Client: The target is an RNA-binding protein from Chitinophagaceae, possibly just one domain of it.

Target sequence: MGEYSLAEAIQQFLRKSRLKSPVQALQITDVWEQLMGKTIAKYTDSIKIYGDKLYITTAVAPLKQELLFQKDQILQRVNEALGEKTIREVIIT

Starting nanobody, numbered sequentially along the chain: QVQLVESGGGLVQVGGSLRLSCVVSGSLFNFTDVGWYRQAPGKRREMVADITVSGSTDYAGSVKGRFTISRDNAKKTSYLQMNNVKPEDTGVYYCRLGSFLDYWGQGTQVTVSS

The predicted pose of the binder on its target:
């Protein structure tokens, strides 16, 4: 009869219940500030992952244009920070 | 994509002055802090000065009172004014956009001669 530790049981439960998205949402906020700095994070109205897409929202038009220009690099750096190729597209609104 | 180009380095006598420039391509400059770092031979790269988007500055103790960091958002340029230079100031000087994607310039050499 095998026994799981509490931590292992929680991790197994999370995998089975597909709760990975809420954990990735918390990580993405921290990753975003780490990658872009506090000023850009401040002017980011929201950042979130749905499926394989990363949604970034800002009302500051010059920032929006620069982020659009940097989409490929943002995609690469975010996936590197998350440790997997989770994101396939960056959408900036 | 984003490029940082340092210039203004060279040979300068002890007690002299030198002004370094860092030109940044693109509008990201206007949304990021700028830092100046230096690396002497055989030493780790160290922070020299930092300036925030709003203009607040911070300096390493070894350069405080002698160096001044500034920025011109219209020209997307940061300046490091080096006054009363010492032999210890010899090294390669790099500019860096804050934490944003960790962009660095290629560096400019400053050599302080006695």
């Amino acid at each position: 009869m095998g026994e799981y530790s509490l931590a292992e049981a929680i991790q197994q439960f999370l995998r089975k219940s597909r709760l990975k998205s809420p954990v990735q949402a918390l990580q993405i906020t921290d990753v975003w500030e780490q990658l872009m700095g506090k000023t850009i994070a401040k002017y980011t109205d929201s950042i979130k992952i749905y499926g394989d897409k990363l949604y970034i929202t800002t009302a500051v038009a010059p920032l929006k244009q620069e982020l659009l220009f940097q989409k490929d690099q943002i995609l690469q750096r975010v996936n590197e920070a998350l440790g997997e190729k989770t994101i396939r597209e960056v959408i900036i609104t | 994509q984003v490029q940082l180009v340092e210039s203004g380095g060279g040979l300068v006598q002890v007690g002299g002055s030198l002004r370094l420039s860092c030109v940044v391509s693109g509008s990201l400059f206007n949304f990021t802090d700028v830092g100046w770092y230096r690396q002497a031979p055989g030493k780790r790269r160290e922070m020299v000065a930092d300036i925030t988007v709003s203009g607040s500055t911070d300096y390493a103790g070894s350069v405080k009172g002698r160096f001044t960091i500034s920025r011109d958002n219209a020209k997307k340029t940061s300046y490091l004014q080096m006054n009363n230079v010492k032999p210890e100031d010899t090294g390669v000087y790099y500019c860096r956009l804050g934490s944003f994607l960790d962009y660095w310039g290629q560096g400019t050499q400053v050599t302080v001669s006695s």

Consultant: Every structure and binding effect here is computed, not measured.

Client: Say we engineered G26R and F100M into the binder. Gain, loss, or no real change in binding?

Consultant: A large predicted gain, making this mutant the baseline. The starting nanobody has no reliable placement on the target. Now R26 in CDR1 forms a salt bridge with target E66 and lies against F69. M100 in CDR3 rests on target L35, with backbone hydrogen bonds to L35 and R77. Both loops seem anchored, though the credit can't be divided here.

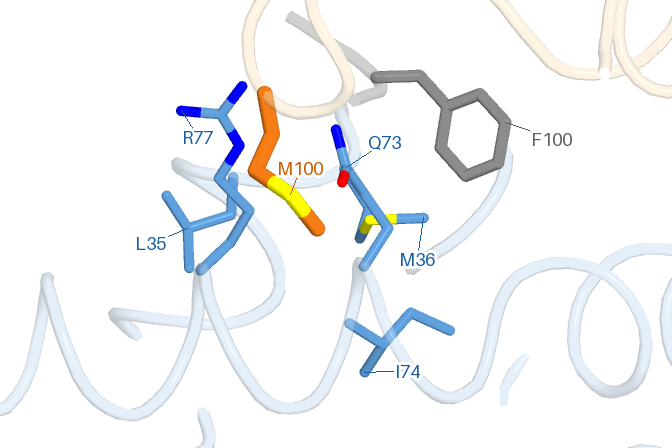
F100M near target L35 and R77, with the old binder laid onto the new pose; old side chains are gray, new ones orange and target residues blue. These views use one predicted model apiece and draw its polar contacts as dashes; a bond that most other predictions lack is treated as absent in the text.

Client: Suppose L101A were present. Would this binder become a poorer binder of the target?

Consultant: Yes, it is predicted to be poorer, so L101 stays. This CDR3 leucine covers target M36, Q70 and Q73, whereas alanine makes no lasting contact. Binder M100 picks up Q70 and Q73, apparently without making up for the missing bulk.

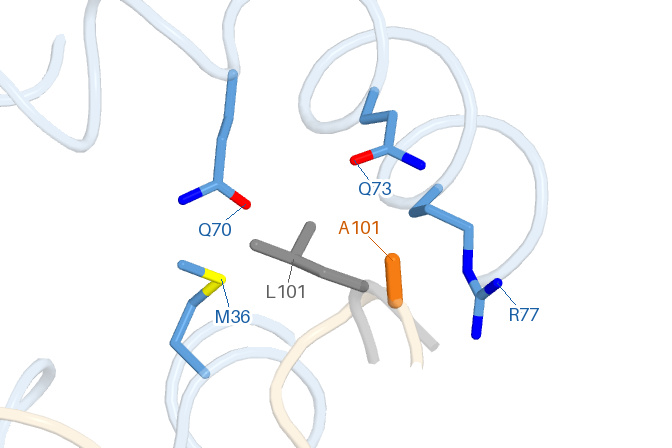
L101A beside target M36, Q70 and Q73.

Client: Can I order R26G, M100F and L101A together without worrying about losing binding?

Consultant: No, predicted binding drops sharply, and the baseline stands. This is the starting sequence plus L101A. It gives up the salt bridge to target E66 and both CDR3 side chains around L35 and M36, and no dependable pose emerges.

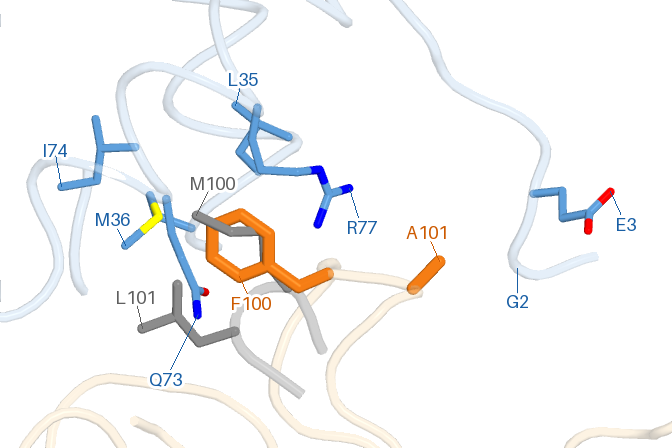
M100F and L101A with target L35, M36, Q73 and R77.

Client: Say we introduced S99A and L101M. Gain, loss, or no real change?

Consultant: A predicted gain, and both carry forward. In CDR3, A99 gives up serine's hydrogen bond to the target's Q34 backbone, but binder M100 now bonds there. M101 reaches target L35, M36, Q73 and R77 and adds a backbone-to-backbone bond with L35. The loop may sit more snugly against the helix end, though neither mutation is isolated.

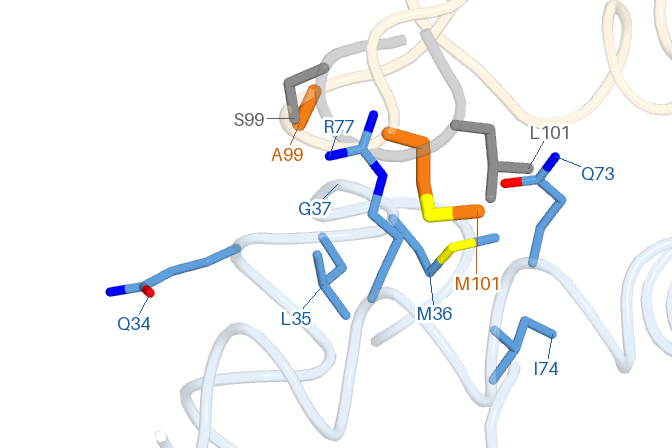
S99A and L101M near target Q34, L35, M36 and R77.

Client: Suppose M100T were present. Would binding be poorer?

Consultant: Yes, poorer in the prediction, so we keep methionine. Threonine retains the backbone bond to target L35 but loses the one to Q34 and the packing on both. Binder M101 also loses its bond to L35. A short, branched side chain probably supports this backbone pairing less well.

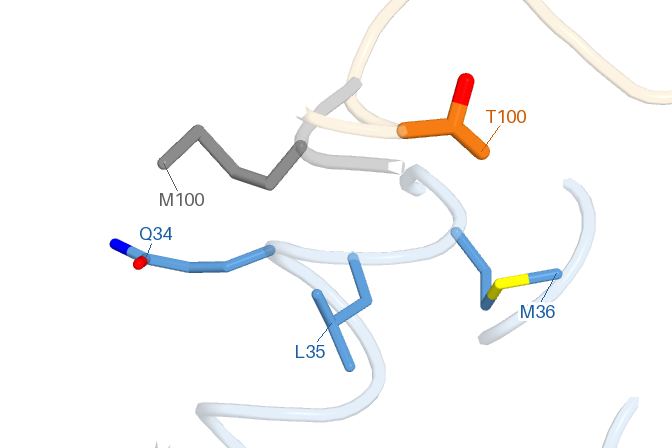
M100T beside target Q34, L35 and M36.

Client: Can I safely order R26Y, S27A and M101A?

Consultant: No, expect a large drop; the baseline is unchanged. Binder R26 and S27 both touch target E66, while M101 spans L35 to R77. With all three replaced, the nanobody finds no convincing placement, perhaps because both loops are disturbed at once.

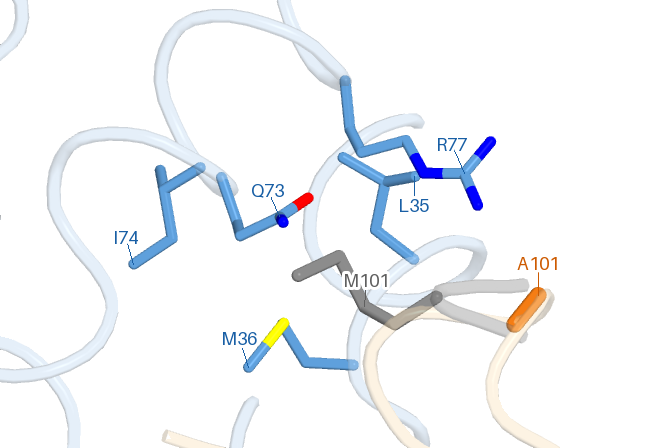
M101A near target L35, M36 and R77, with the mutant laid onto the baseline's pose.

Client: Say we engineered in Y103W. Which way does binding go?

Consultant: Up, by prediction, and this becomes the baseline. The CDR3 tyrosine offers a hydrogen bond to target Q70. Tryptophan instead lies against M36 and Q70 and hydrogen-bonds to Q73. Its larger ring plausibly covers more surface while still supplying a polar partner.

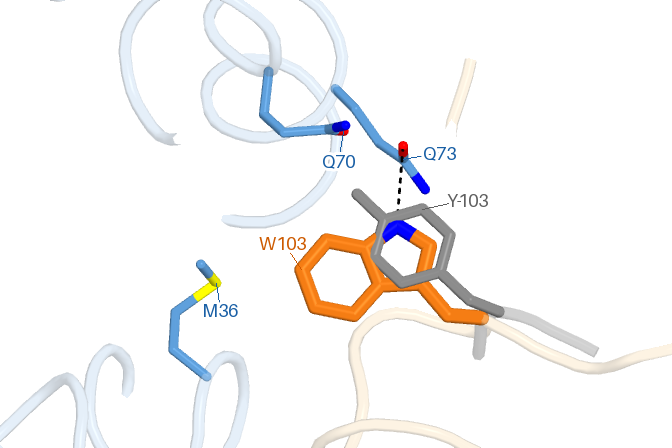
Y103W with target M36, Q70 and Q73.

Client: Suppose we had M100I. A poorer binder?

Consultant: Yes, a poorer one as modelled, so M100 remains. Isoleucine still contacts target Q34 and L35 and gains a backbone bond to R77, but loses the backbone pairing with L35. Like threonine, it branches close to the main chain, which may be awkward here.

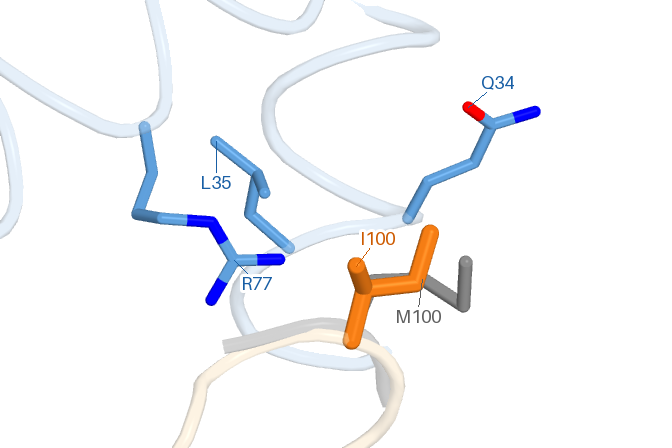
M100I beside target Q34, L35 and R77.

Client: Can I order N30L, T32V and D102S without losing binding?

Consultant: Yes, binding is predicted to improve, and all three join the baseline. The contacts don't explain why. In CDR1, position 30 has no stable target contact either way, and position 32 only grazes target M36 and I40. In CDR3, D102S actually removes a salt bridge to target R77.

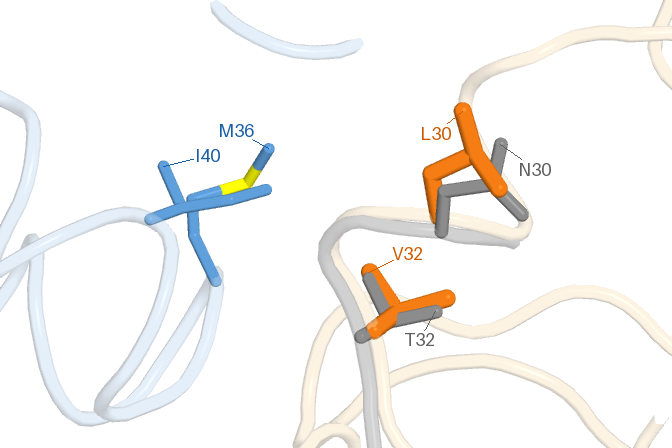
N30L and T32V with target M36 and I40.

Client: Say we made F31H. Gain, loss, or no real change?

Consultant: A large predicted loss, so F31 stays. This CDR1 phenylalanine sits in a hydrophobic patch of target I40, V60, P62 and L63. Histidine keeps only I40 and L63. A smaller, more polar ring probably suits that surface badly.

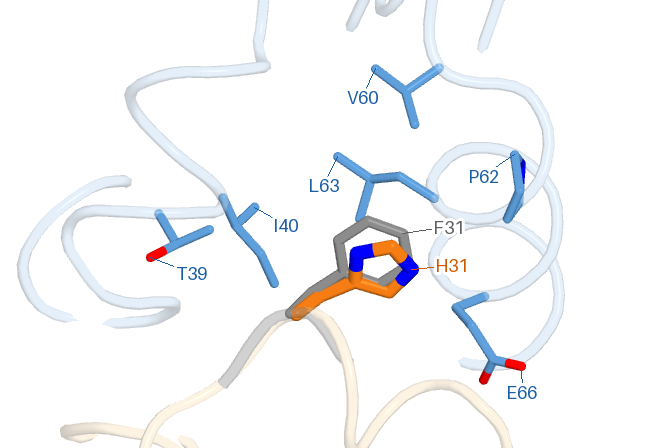
F31H among target I40, V60, P62 and L63.

Client: Suppose R26S and S27E were present. Would binding suffer?

Consultant: Yes, it is expected to weaken, and neither is kept. S26 hydrogen-bonds to target E66, but the salt bridge and the F69 contact are gone. Binder E27 also presses against E66, bringing like charges together, which may add to the cost.

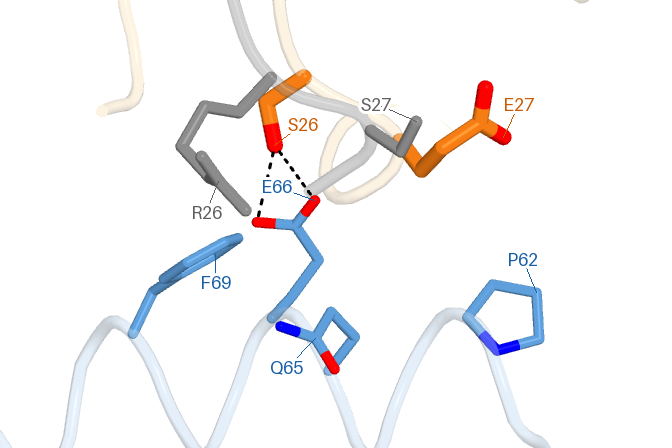
R26S and S27E near target E66 and F69.

Client: Can I order R26I, V32I and S102A without worry?

Consultant: No, computed binding falls steeply, so we keep the baseline. I32 does settle against target I40, and position 102 stays off the target. But I26 hardly reaches target E66 and leaves F69. Losing arginine is the likely problem, though the other mutations may contribute.

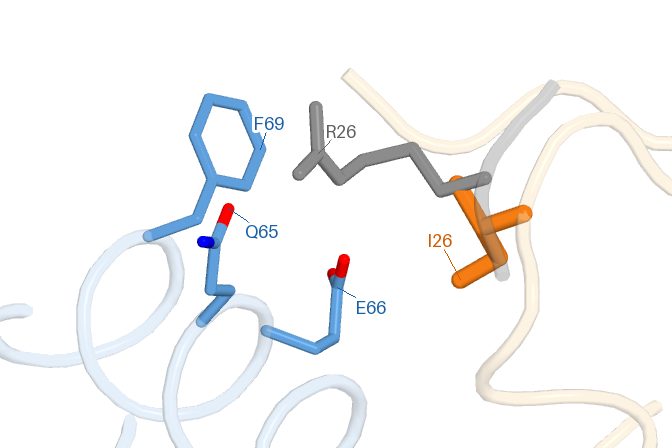
R26I beside target Q65, E66 and F69.

Client: Say we engineered in R26G alone. Gain or loss, or neither?

Consultant: A predicted loss, so R26 stays. Glycine has no side chain to pair with target E66 or cover F69. Binder S27 gains a backbone hydrogen bond to E66, apparently an insufficient substitute.

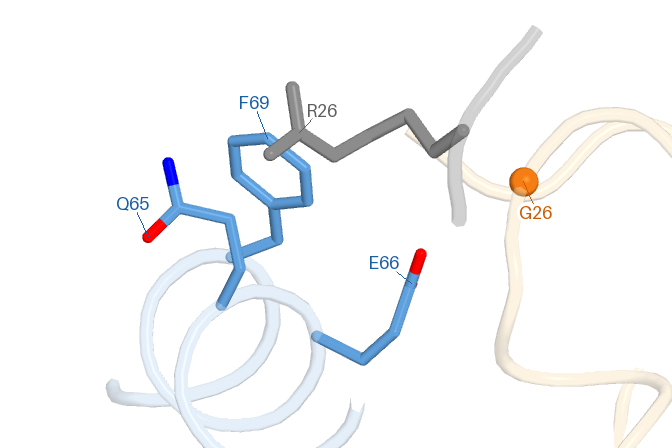
R26G beside target Q65, E66 and F69.

Client: Suppose R26G came with M100F. Would the binder be poorer?

Consultant: Yes, much poorer in the prediction, and the baseline holds. The salt bridge to target E66 goes again. F100 keeps the backbone bonds to target Q34 and L35 and reaches L6, but loses the Q34 packing and the bond to R77. Since R26G alone costs less, the rigid ring seems to do harm of its own.

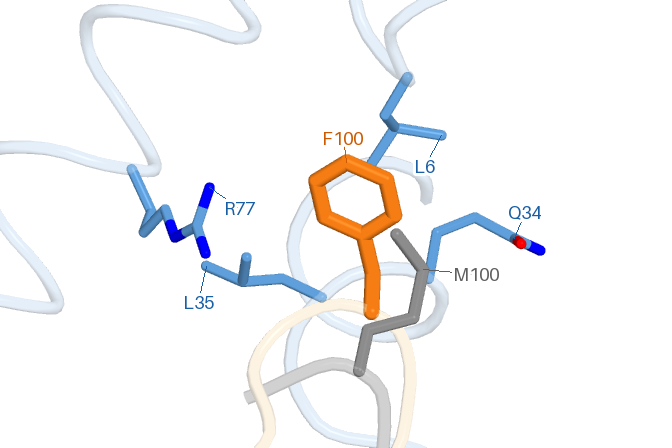
M100F with target L6, Q34, L35 and R77.

Client: Can I order R26Y by itself without losing binding?

Consultant: No, predicted binding drops heavily, so it is set aside. Tyrosine touches target E66 but forms no salt bridge and misses F69. Binder F31 also shifts from target P62 and L63 toward Y43, suggesting that the ring unsettles another part of CDR1.

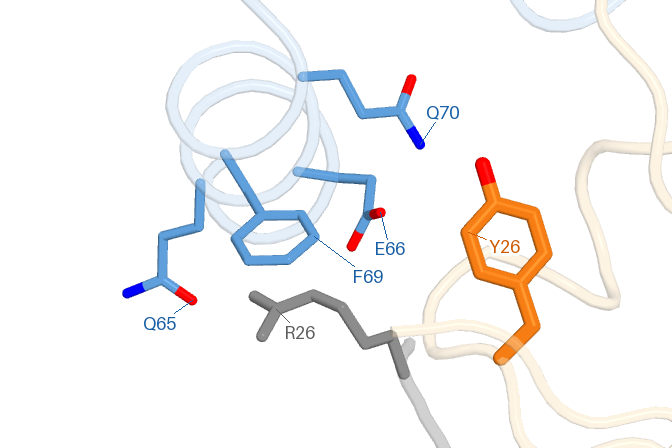
R26Y near target E66, F69 and Q70.

Client: Say we engineered in M101L. Gain, loss, or no real change?

Consultant: No real change is predicted, and M101 stays in the baseline. Leucine keeps the backbone bond to target L35 and the packing on L35, M36 and Q73, while giving up Q70, I74 and R77. Those shared contacts seem to be enough.

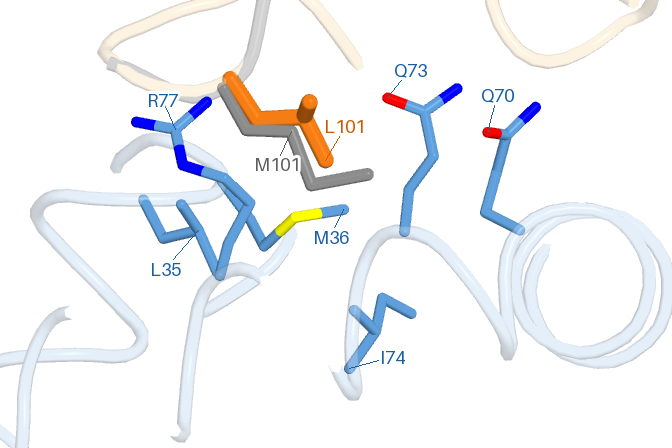
M101L with target L35, M36, Q73, I74 and R77.

Client: Suppose F31L were present. Would this be a poorer binder?

Consultant: Yes, poorer as computed, so we retain F31. Leucine holds target I40 and L63 and touches E66, but loses V60 and P62. It costs less than histidine, suggesting that both hydrophobicity and phenylalanine's breadth matter.

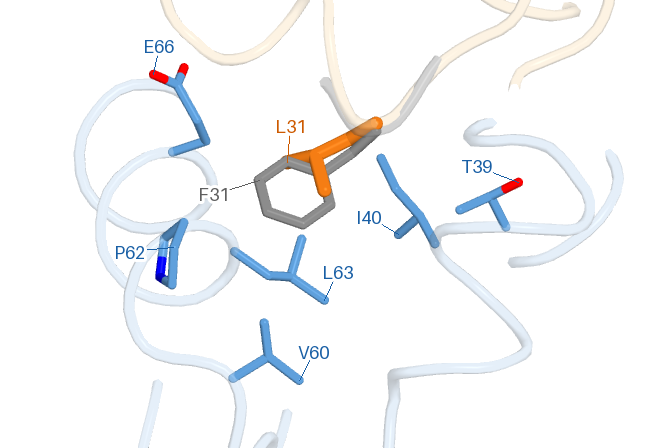
F31L among target I40, V60, P62, L63 and E66.

Client: Which design comes out best, and what does this target want?

Consultant: The best carries G26R, N30L, T32V, S99A, F100M, L101M, D102S and Y103W. It is predicted to bind far better than the start, with a confidently modelled interface.

Final sequence: QVQLVESGGGLVQVGGSLRLSCVVSRSLFLFVDVGWYRQAPGKRREMVADITVSGSTDYAGSVKGRFTISRDNAKKTSYLQMNNVKPEDTGVYYCRLGAMMSWWGQGTQVTVSS

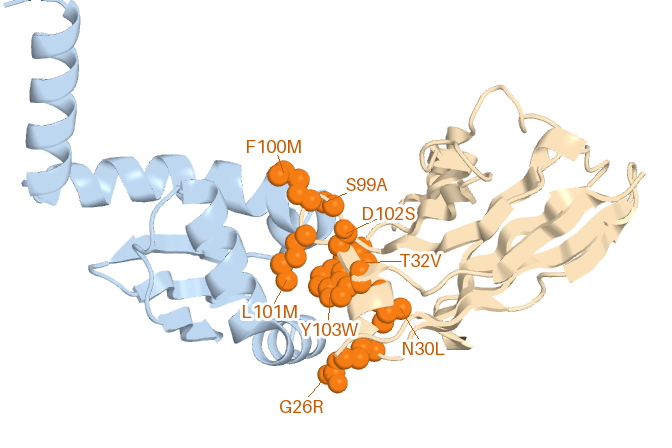
The final complex, target pale blue and binder pale orange, with side chains that differ from the start as orange spheres.

Consultant: In CDR1, the predictions favor arginine at 26, pairing with target E66 and covering F69, and phenylalanine at 31, filling the patch of I40, V60, P62 and L63. In CDR3, they favor unbranched methionine at 100, where the backbone pairs with target Q34 and L35; methionine or leucine at 101, over L35, M36 and Q73; and tryptophan at 103, against Q70. They count against trading arginine 26 for an uncharged residue, a smaller or more polar side chain at 31, a branched or aromatic one at 100, and trimming 101 to alanine.